Client: How can a binder cover a greasy helical surface while also satisfying the charges around its rim? That is the problem at this site on NrdR, a bacterial transcriptional repressor.

The target sequence is: MKCQICGHEETKVIDSRTTESSEAIRRRRECLKCKARFTTYERKEETPLMVVKKENLREPFDRSKIMDGLLRAVVKRQVSRQQLEDLIDDIEIELRNEFKYEVKASEIGEMVLKRLKKIDKVAYIRFASVYKDFDGPQEFVKELNKLK

The starting minibinder is: GEEEREREKAQARKDIPKIENNMEGLKIARAQTKARKPVVKARVKALKESGEDKEEYAAAVEEYNLDKELLPVYKEGYEFNPEYKAEKEAILQ

Predicted complex (target, then binder):
């Protein structure tokens, strides 16, 4: 790590402790050139996953928006909230394991639809009708053929 | 606020034509499946009576059973859309 006093690129850690919250590691460092001492904090990188919508509009990933769409799709269906929570958990894990910082909204939609097809086909149709944009009725018919 | 309400109305205006488009698509899919079902049933009967191609018979049976399963699915999807459309129209009131 670079020394902020003299600009030397090599510093050593002389002490390490977790913070009271256990969310960071507090490190005491010493420059190998000028011997200046300073404190650094090491935290998990929290890069928000960005969802890319039409016309390159970007917004942070928000699981509550996905949940809202799913809850609407399962009205009067035998699908539990826990099944929907598990579905979103799986998607979120998959997205973060791929080390992506951005994902297209259409890609998330396909991930939801793939899983929802195995849970309830009526919910699949309802979610597709809300989440996806179709250029005409025949494009929606093509989507419905995926149930076959 | 006022800006959020206008944004909500603008989205509802975009959603209504999409819902109408999807309603038409569901109507088409249901009609096509309904028209095809007796044809597939007749094919199942013919293949069973001939006994000549067990793989084709099994595929025809599967197709017939899937059509039977999907007709109520399309109907319930179709009936959902008028309620969803009405919800968006209410936002514009």
């Amino acid at each position: 790590m670079k020394c902020q006093i003299c600009g030397h690129e090599e510093t050593k850690v002389i002490d390490s402790r977790t913070t009271e919250s256990s969310e960071a590691i507090r490190r005491r460092r010493e420059c190998l050139k000028c011997k200046a001492r300073f404190t650094t904090y090491e935290r998990k990188e929290e890069t928000p996953l960005m969802v890319v919508k039409k016309e390159n509009l970007r917004e942070p990933f928000d699981r509550s928006k996905i949940m809202d769409g799913l809850l609407r799709a399962v009205v009067k269906r035998q699908v539990s909230r826990q099944q929907l929570e598990d579905l979103i958990d799986d998607i979120e894990i998959e997205l973060r394991n791929e080390f992506k910082y951005e994902v297209k909204a259409s890609e998330i939609g396909e991930m939801v639809l793939k899983r929802l097809k195995k849970i309830d086909k009526v919910a699949y149709i309802r979610f597709a009708s809300v989440y996806k944009d179709f250029d005409g009725p025949q494009e929606f018919v093509k989507e419905l053929n995926k149930l076959k | 606020g006022e800006e959020e309400r206008e944004r909500e109305k603008a989205q509802a205006r975009k959603d209504i034509p999409k819902i109408e488009n999807n309603m038409e698509g569901l109507k088409i899919a249901r009609a096509q499946t309904k028209a095809r079902k007796p044809v597939v049933k007749a094919r199942v009967k013919a293949l069973k009576e001939s006994g000549e191609d067990k793989e084709e018979y099994a595929a025809a049976v599967e197709e017939y059973n899937l059509d039977k399963e999907l007709l109520p699915v399309y109907k319930e999807g179709y009936e959902f859309n008028p309620e969803y459309k009405a919800e968006k129209e209410a936002i514009l009131q």

Consultant: The structures here are models, so read every effect on binding as a prediction rather than a measurement. Two binder helices lie across the target's hydrophobic I125, F140 and L144, with salt bridges toward the edges. Each variant is built on the best design so far, the incumbent, and compared with it.

Client: Does G to L at position 77 disrupt the binder's association with the target?

Consultant: Yes, predicted association is weaker. The glycine, in the binder's second helix, only grazes target I125. Leucine rests against target I125 and R126, and new salt bridges appear elsewhere, but binder L26 loses target I125 and L144, and binder V73 loses target K121. The added bulk may pry the neighboring surfaces apart. Glycine stays.

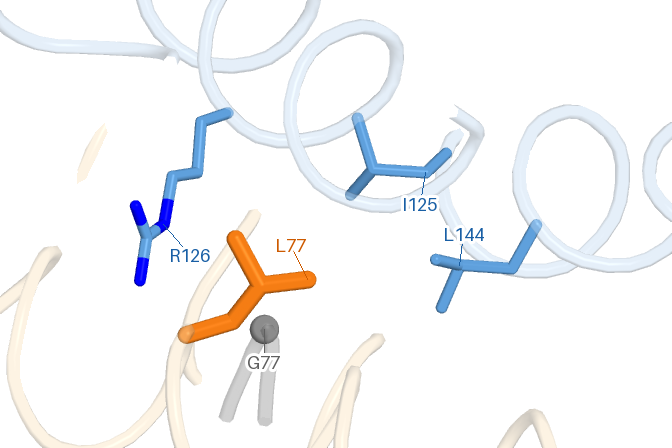
G to L at position 77 beside target I125, R126 and L144, with the old side chain gray, the new one orange and target residues blue. Each close-up shows one of several predicted models, with close polar atoms joined by dashes; the text goes by what most predictions agree on, which may be fewer bonds.

Client: Would E to S at position 24, with E to K at position 76, strengthen the grip?

Consultant: No, the predicted grip is far weaker, and both are dropped. Binder E24, in the first helix, lies against target P137, while E76, in the second, touches target V122 and pairs with target R77. The variant has no reliable placement, so its contacts are unknown. A lysine facing arginine could be repelled, but neither substitution is tested alone.

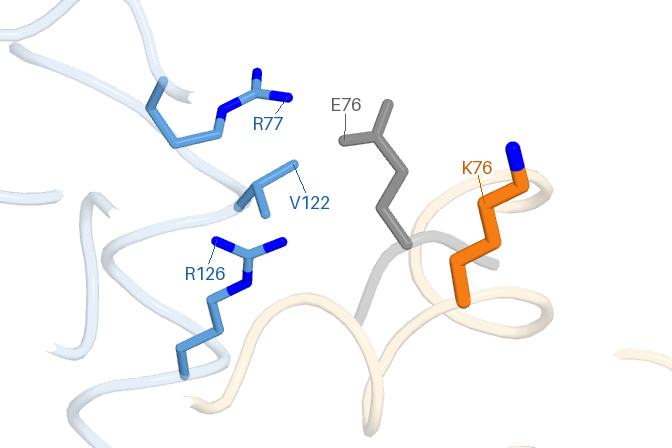
E to K at position 76, overlaid on the earlier design's pose, with target R77, V122 and R126.

Client: True or false: R to Y at position 30 strengthens binding.

Consultant: True, predicted binding improves greatly, and this becomes the incumbent. Neither arginine nor tyrosine at this first-helix position keeps a steady hold on the target, so the contacts don't explain the gain.

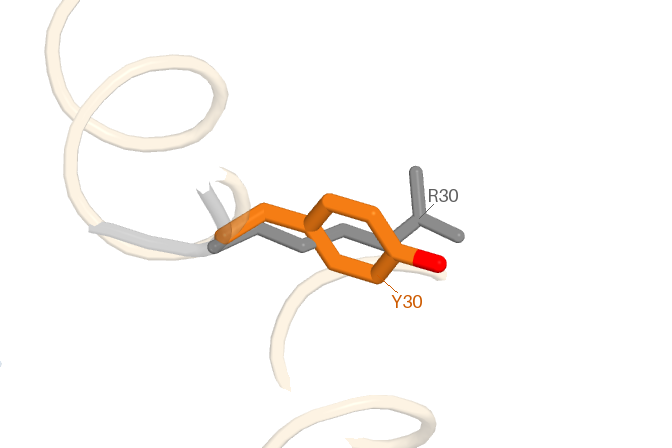
R to Y at position 30, with no target residue near enough to draw.

Client: Does R to N at position 36, with R to K at position 43, disrupt association?

Consultant: No, association is predicted to improve, and both carry forward. Binder R36, in the first helix, sits near the similarly charged target K148, whereas asparagine is neutral and makes no lasting contact. Position 43 has no steady contact either way, and binder A29 now meets target L144. Relief of repulsion is plausible, though the credit can't be divided.

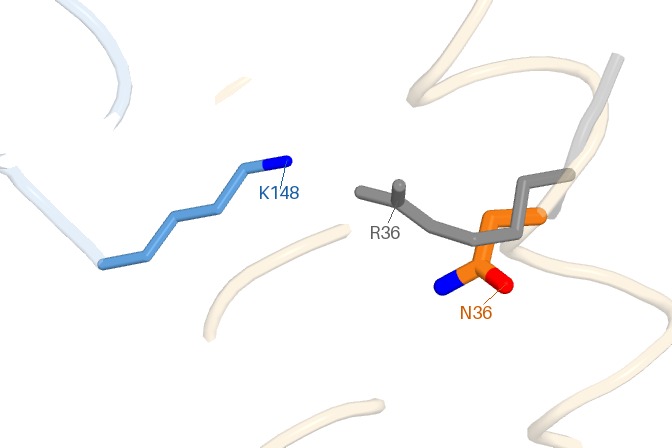
R to N at position 36, with target K148.

Client: Would K to N at position 18 tighten the binder's hold?

Consultant: No, modelled binding stays roughly where it was. This first-helix lysine forms a salt bridge with target D133. Asparagine instead hydrogen-bonds to that aspartate and to the backbone of target K132 and F134, apparently an even trade. The incumbent keeps lysine.

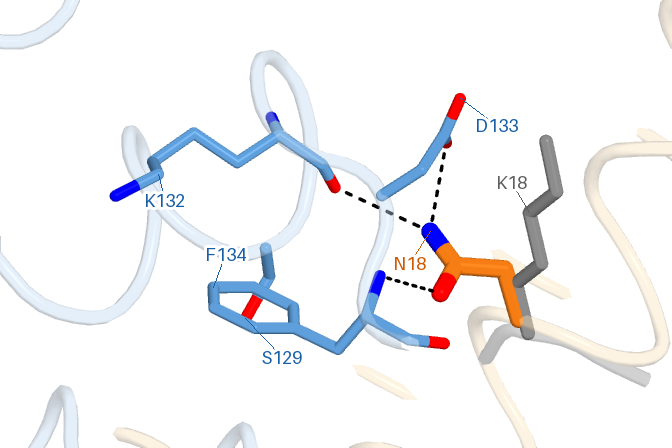
K to N at position 18, with target S129, K132, D133 and F134.

Client: True or false: E to Q at position 69, with V to L at position 73, strengthens binding.

Consultant: False; predicted binding gets much weaker, so neither is kept. In the second helix, binder E69 pairs with target K121, and binder V73 nestles against target K121 and V122. Neutral glutamine loses its partner, and leucine retains only K121. Binder N22 and N81 gain contacts with target S129, evidently too little to compensate. The lost salt bridge, the altered fit or both could be responsible.

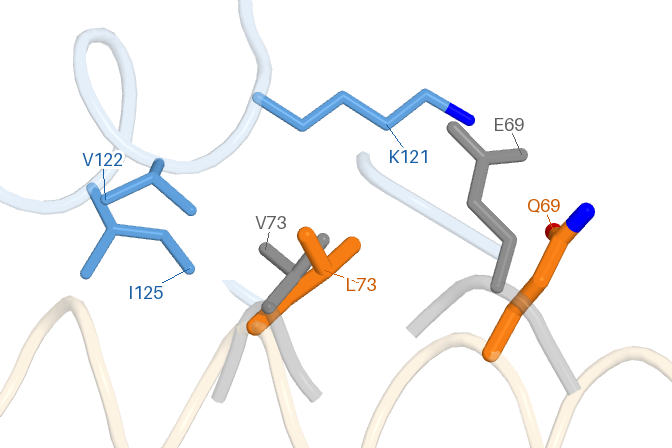
V to L at position 73 and E to Q at position 69, with target K121, V122 and I125.

Client: Does T to Y at position 33 disrupt association?

Consultant: Yes, severely, according to the prediction. This first-helix threonine just brushes target K148, and tyrosine finds no stable partner. Binder K18 and V73 gain contacts, but binder L26 and Y74 lose target I125, and binder A29 loses target L144. The large ring may shift how the helices sit on the hydrophobic patch. Threonine stays.

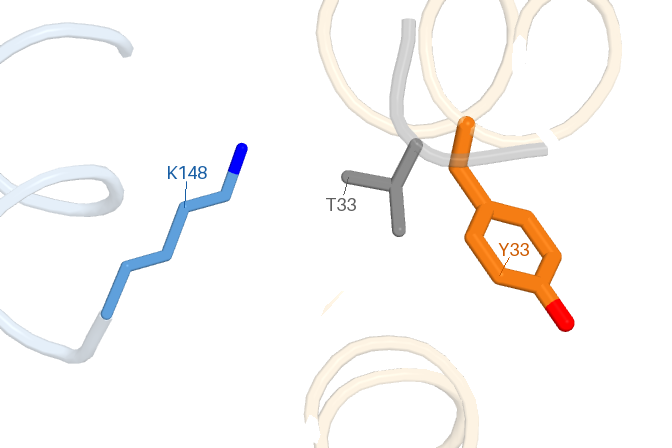
T to Y at position 33, with target K148.

Client: Would P to K at position 82 strengthen the grip?

Consultant: Yes, it strengthens predicted binding, giving a new incumbent. Neither residue steadily touches the target. Next door, binder N81 gains a hydrogen bond to target S129, while binder E76 loses its salt bridge to target R77. Proline lacks the backbone hydrogen that helices use for bonding, so replacing it may let the second helix settle more favorably.

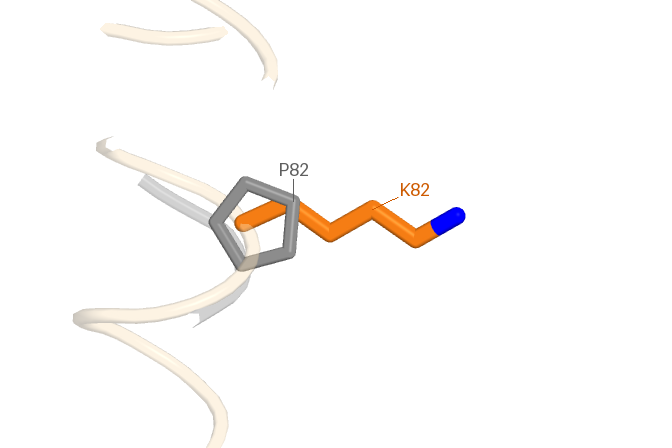
P to K at position 82, with no target residue near enough to draw.

Client: True or false: K to R at position 18 strengthens binding.

Consultant: False; computed binding is essentially unchanged, and lysine remains. Arginine preserves the salt bridge with target D133, sheds lysine's close approach to the positive target K54, and hydrogen-bonds to the backbone of target S129 and K132. Taken with the asparagine variant, this suggests that several ways of engaging the aspartate serve about equally.

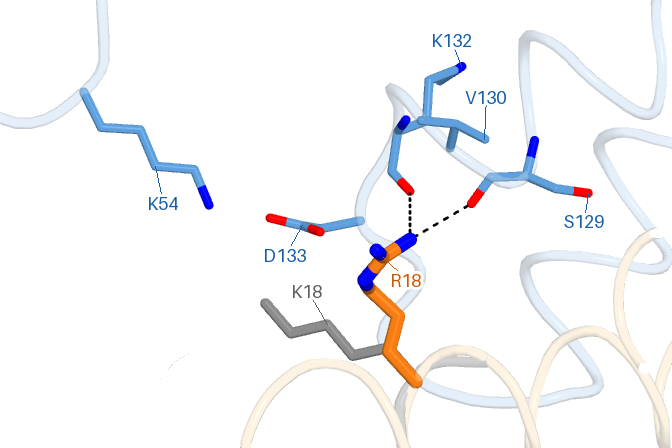
K to R at position 18, with target K54, S129, V130, K132 and D133.

Client: Does Y to M at position 74 disrupt association?

Consultant: No, predicted association is about the same. The second-helix tyrosine leans on target I125 and L144, whereas methionine scarcely reaches I125. Binder F80 gains contact with target S129, which may offset the loss, or the tyrosine ring may simply contribute little. The incumbent stands.

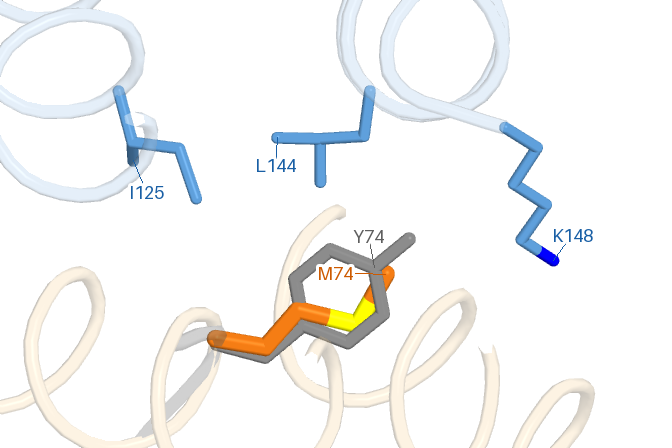
Y to M at position 74, with target I125, L144 and K148.

Client: Would L to Q at position 66 strengthen the grip?

Consultant: No, expected binding hardly moves, so leucine stays. Both side chains reach from the second helix to target K148, whose long hydrocarbon stem and charged tip can plausibly suit either. Binder A29 loses target L144 and binder L70 loses target L147, with no clear net cost.

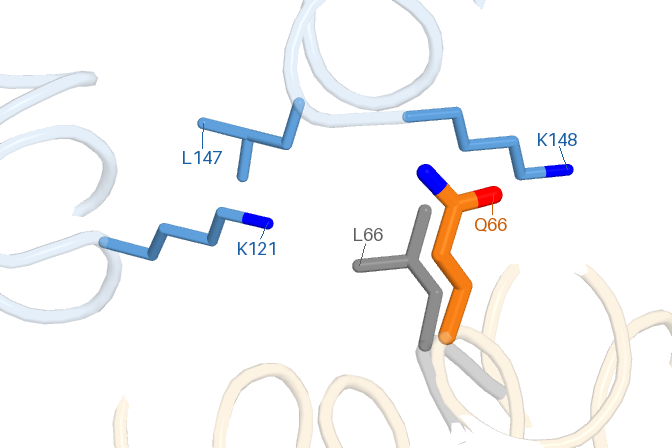
L to Q at position 66, with target K121, L147 and K148.

Client: True or false: E to R at position 87 strengthens binding.

Consultant: False; predicted binding is much the same, and glutamate is retained. Reversing this second-helix charge removes a salt bridge with target R72, and binder Y84 loses touch with that arginine too. The contacts alone would suggest a penalty, but salt bridges exposed to water often contribute little, as may be the case here.

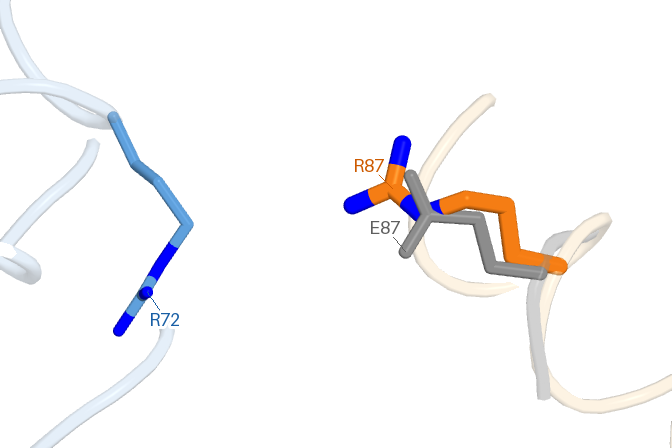
E to R at position 87, with target R72.

Client: Does E to R at position 24, with L to H at position 26, disrupt association?

Consultant: Yes, modelled association weakens, and neither is adopted. Binder position 24 still touches target P137, and position 26 still meets target I125, F140 and L144. Binder L70 and F80 even gain contacts. Polar histidine may be costly to bury among hydrophobic side chains, but the charge reversal could also matter: both variants that replace binder E24 fare worse, and neither isolates it.

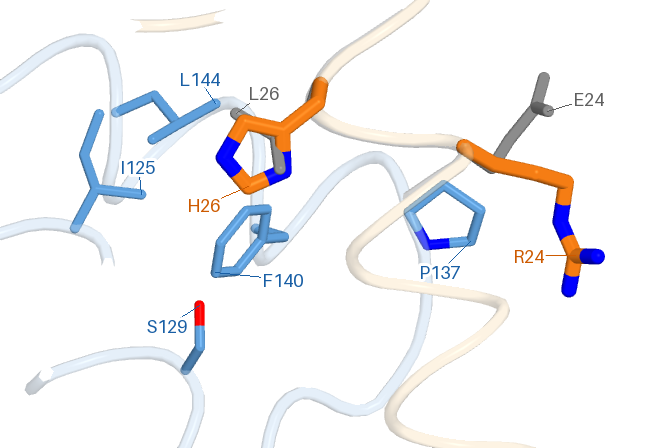
L to H at position 26 and E to R at position 24, with target I125, S129, P137, F140 and L144.

Client: Would N to E at position 21 tighten the hold?

Consultant: No, predicted binding stays about level. Both residues sit in the first helix against target G136 and P137. Glutamate adds a hydrogen bond to the G136 backbone, and binder K18 no longer lies close to target K54. The cost of stripping water from a charged group may cancel those benefits. Asparagine stays.

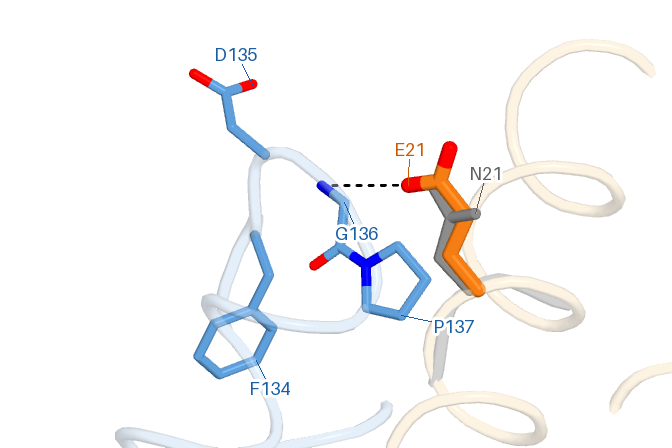
N to E at position 21, with target F134, D135, G136 and P137.

Client: True or false: Q to F at position 32 strengthens binding.

Consultant: False; computed binding is essentially unchanged, so glutamine remains. From the first helix it skims target V141, while phenylalanine only skims target K148, and binder A29 loses target L144. The ring seems to find no pocket to fill.

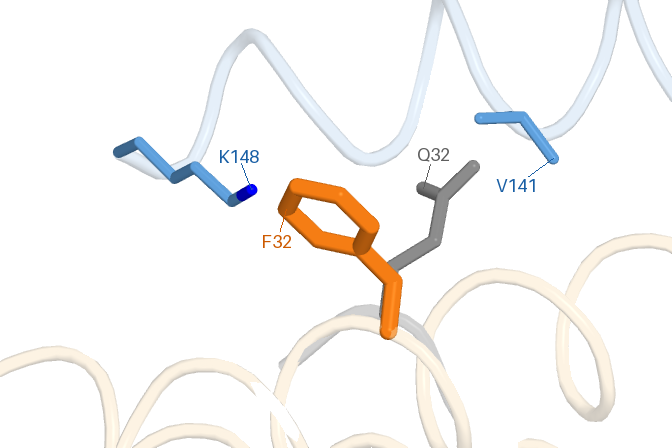
Q to F at position 32, with target V141 and K148.

Client: Which design comes out best overall?

Consultant: The one carrying R to Y at position 30, R to N at position 36, R to K at position 43 and P to K at position 82. It is predicted to bind far better than the start, with a confidently modelled interface.

Its sequence is: GEEEREREKAQARKDIPKIENNMEGLKIAYAQTKANKPVVKAKVKALKESGEDKEEYAAAVEEYNLDKELLPVYKEGYEFNKEYKAEKEAILQ

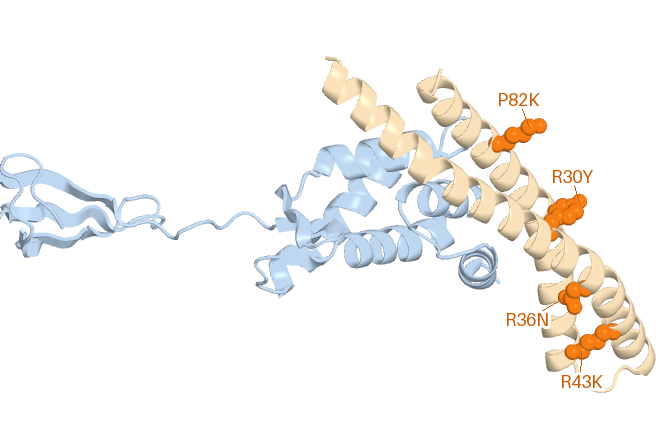
The whole final complex, with the target pale blue, the binder pale orange and side chains that differ from the start as orange spheres.

Client: So what does this target want from a binder?

Consultant: The predictions favor a snug hydrophobic center: binder L26 against target I125, F140 and L144, and binder V73 against target K121, V122 and I125. The binder's L70 and aromatic F80 and Y84 extend that surface, though no variant tests them. Around it, the favored design places acidic E69 and E76 opposite target K121 and R126, keeps E24 beside target P137, and offers target D133 a hydrogen-bond donor at position 18. The evidence for binder positions 24, 26, 69, 73 and 76 comes only from paired substitutions, while 18, 21, 32, 66, 74 and 87 tolerate the replacements tried.

The predicted gains come from residues with no steady target contact: tyrosine at 30, lysine instead of proline at 82, and neutral asparagine at 36 together with lysine at 43. The predictions argue against bulk at binder positions 33 and 77 and, more tentatively, against a polar residue in the hydrophobic center or positive charge facing the target's basic rim.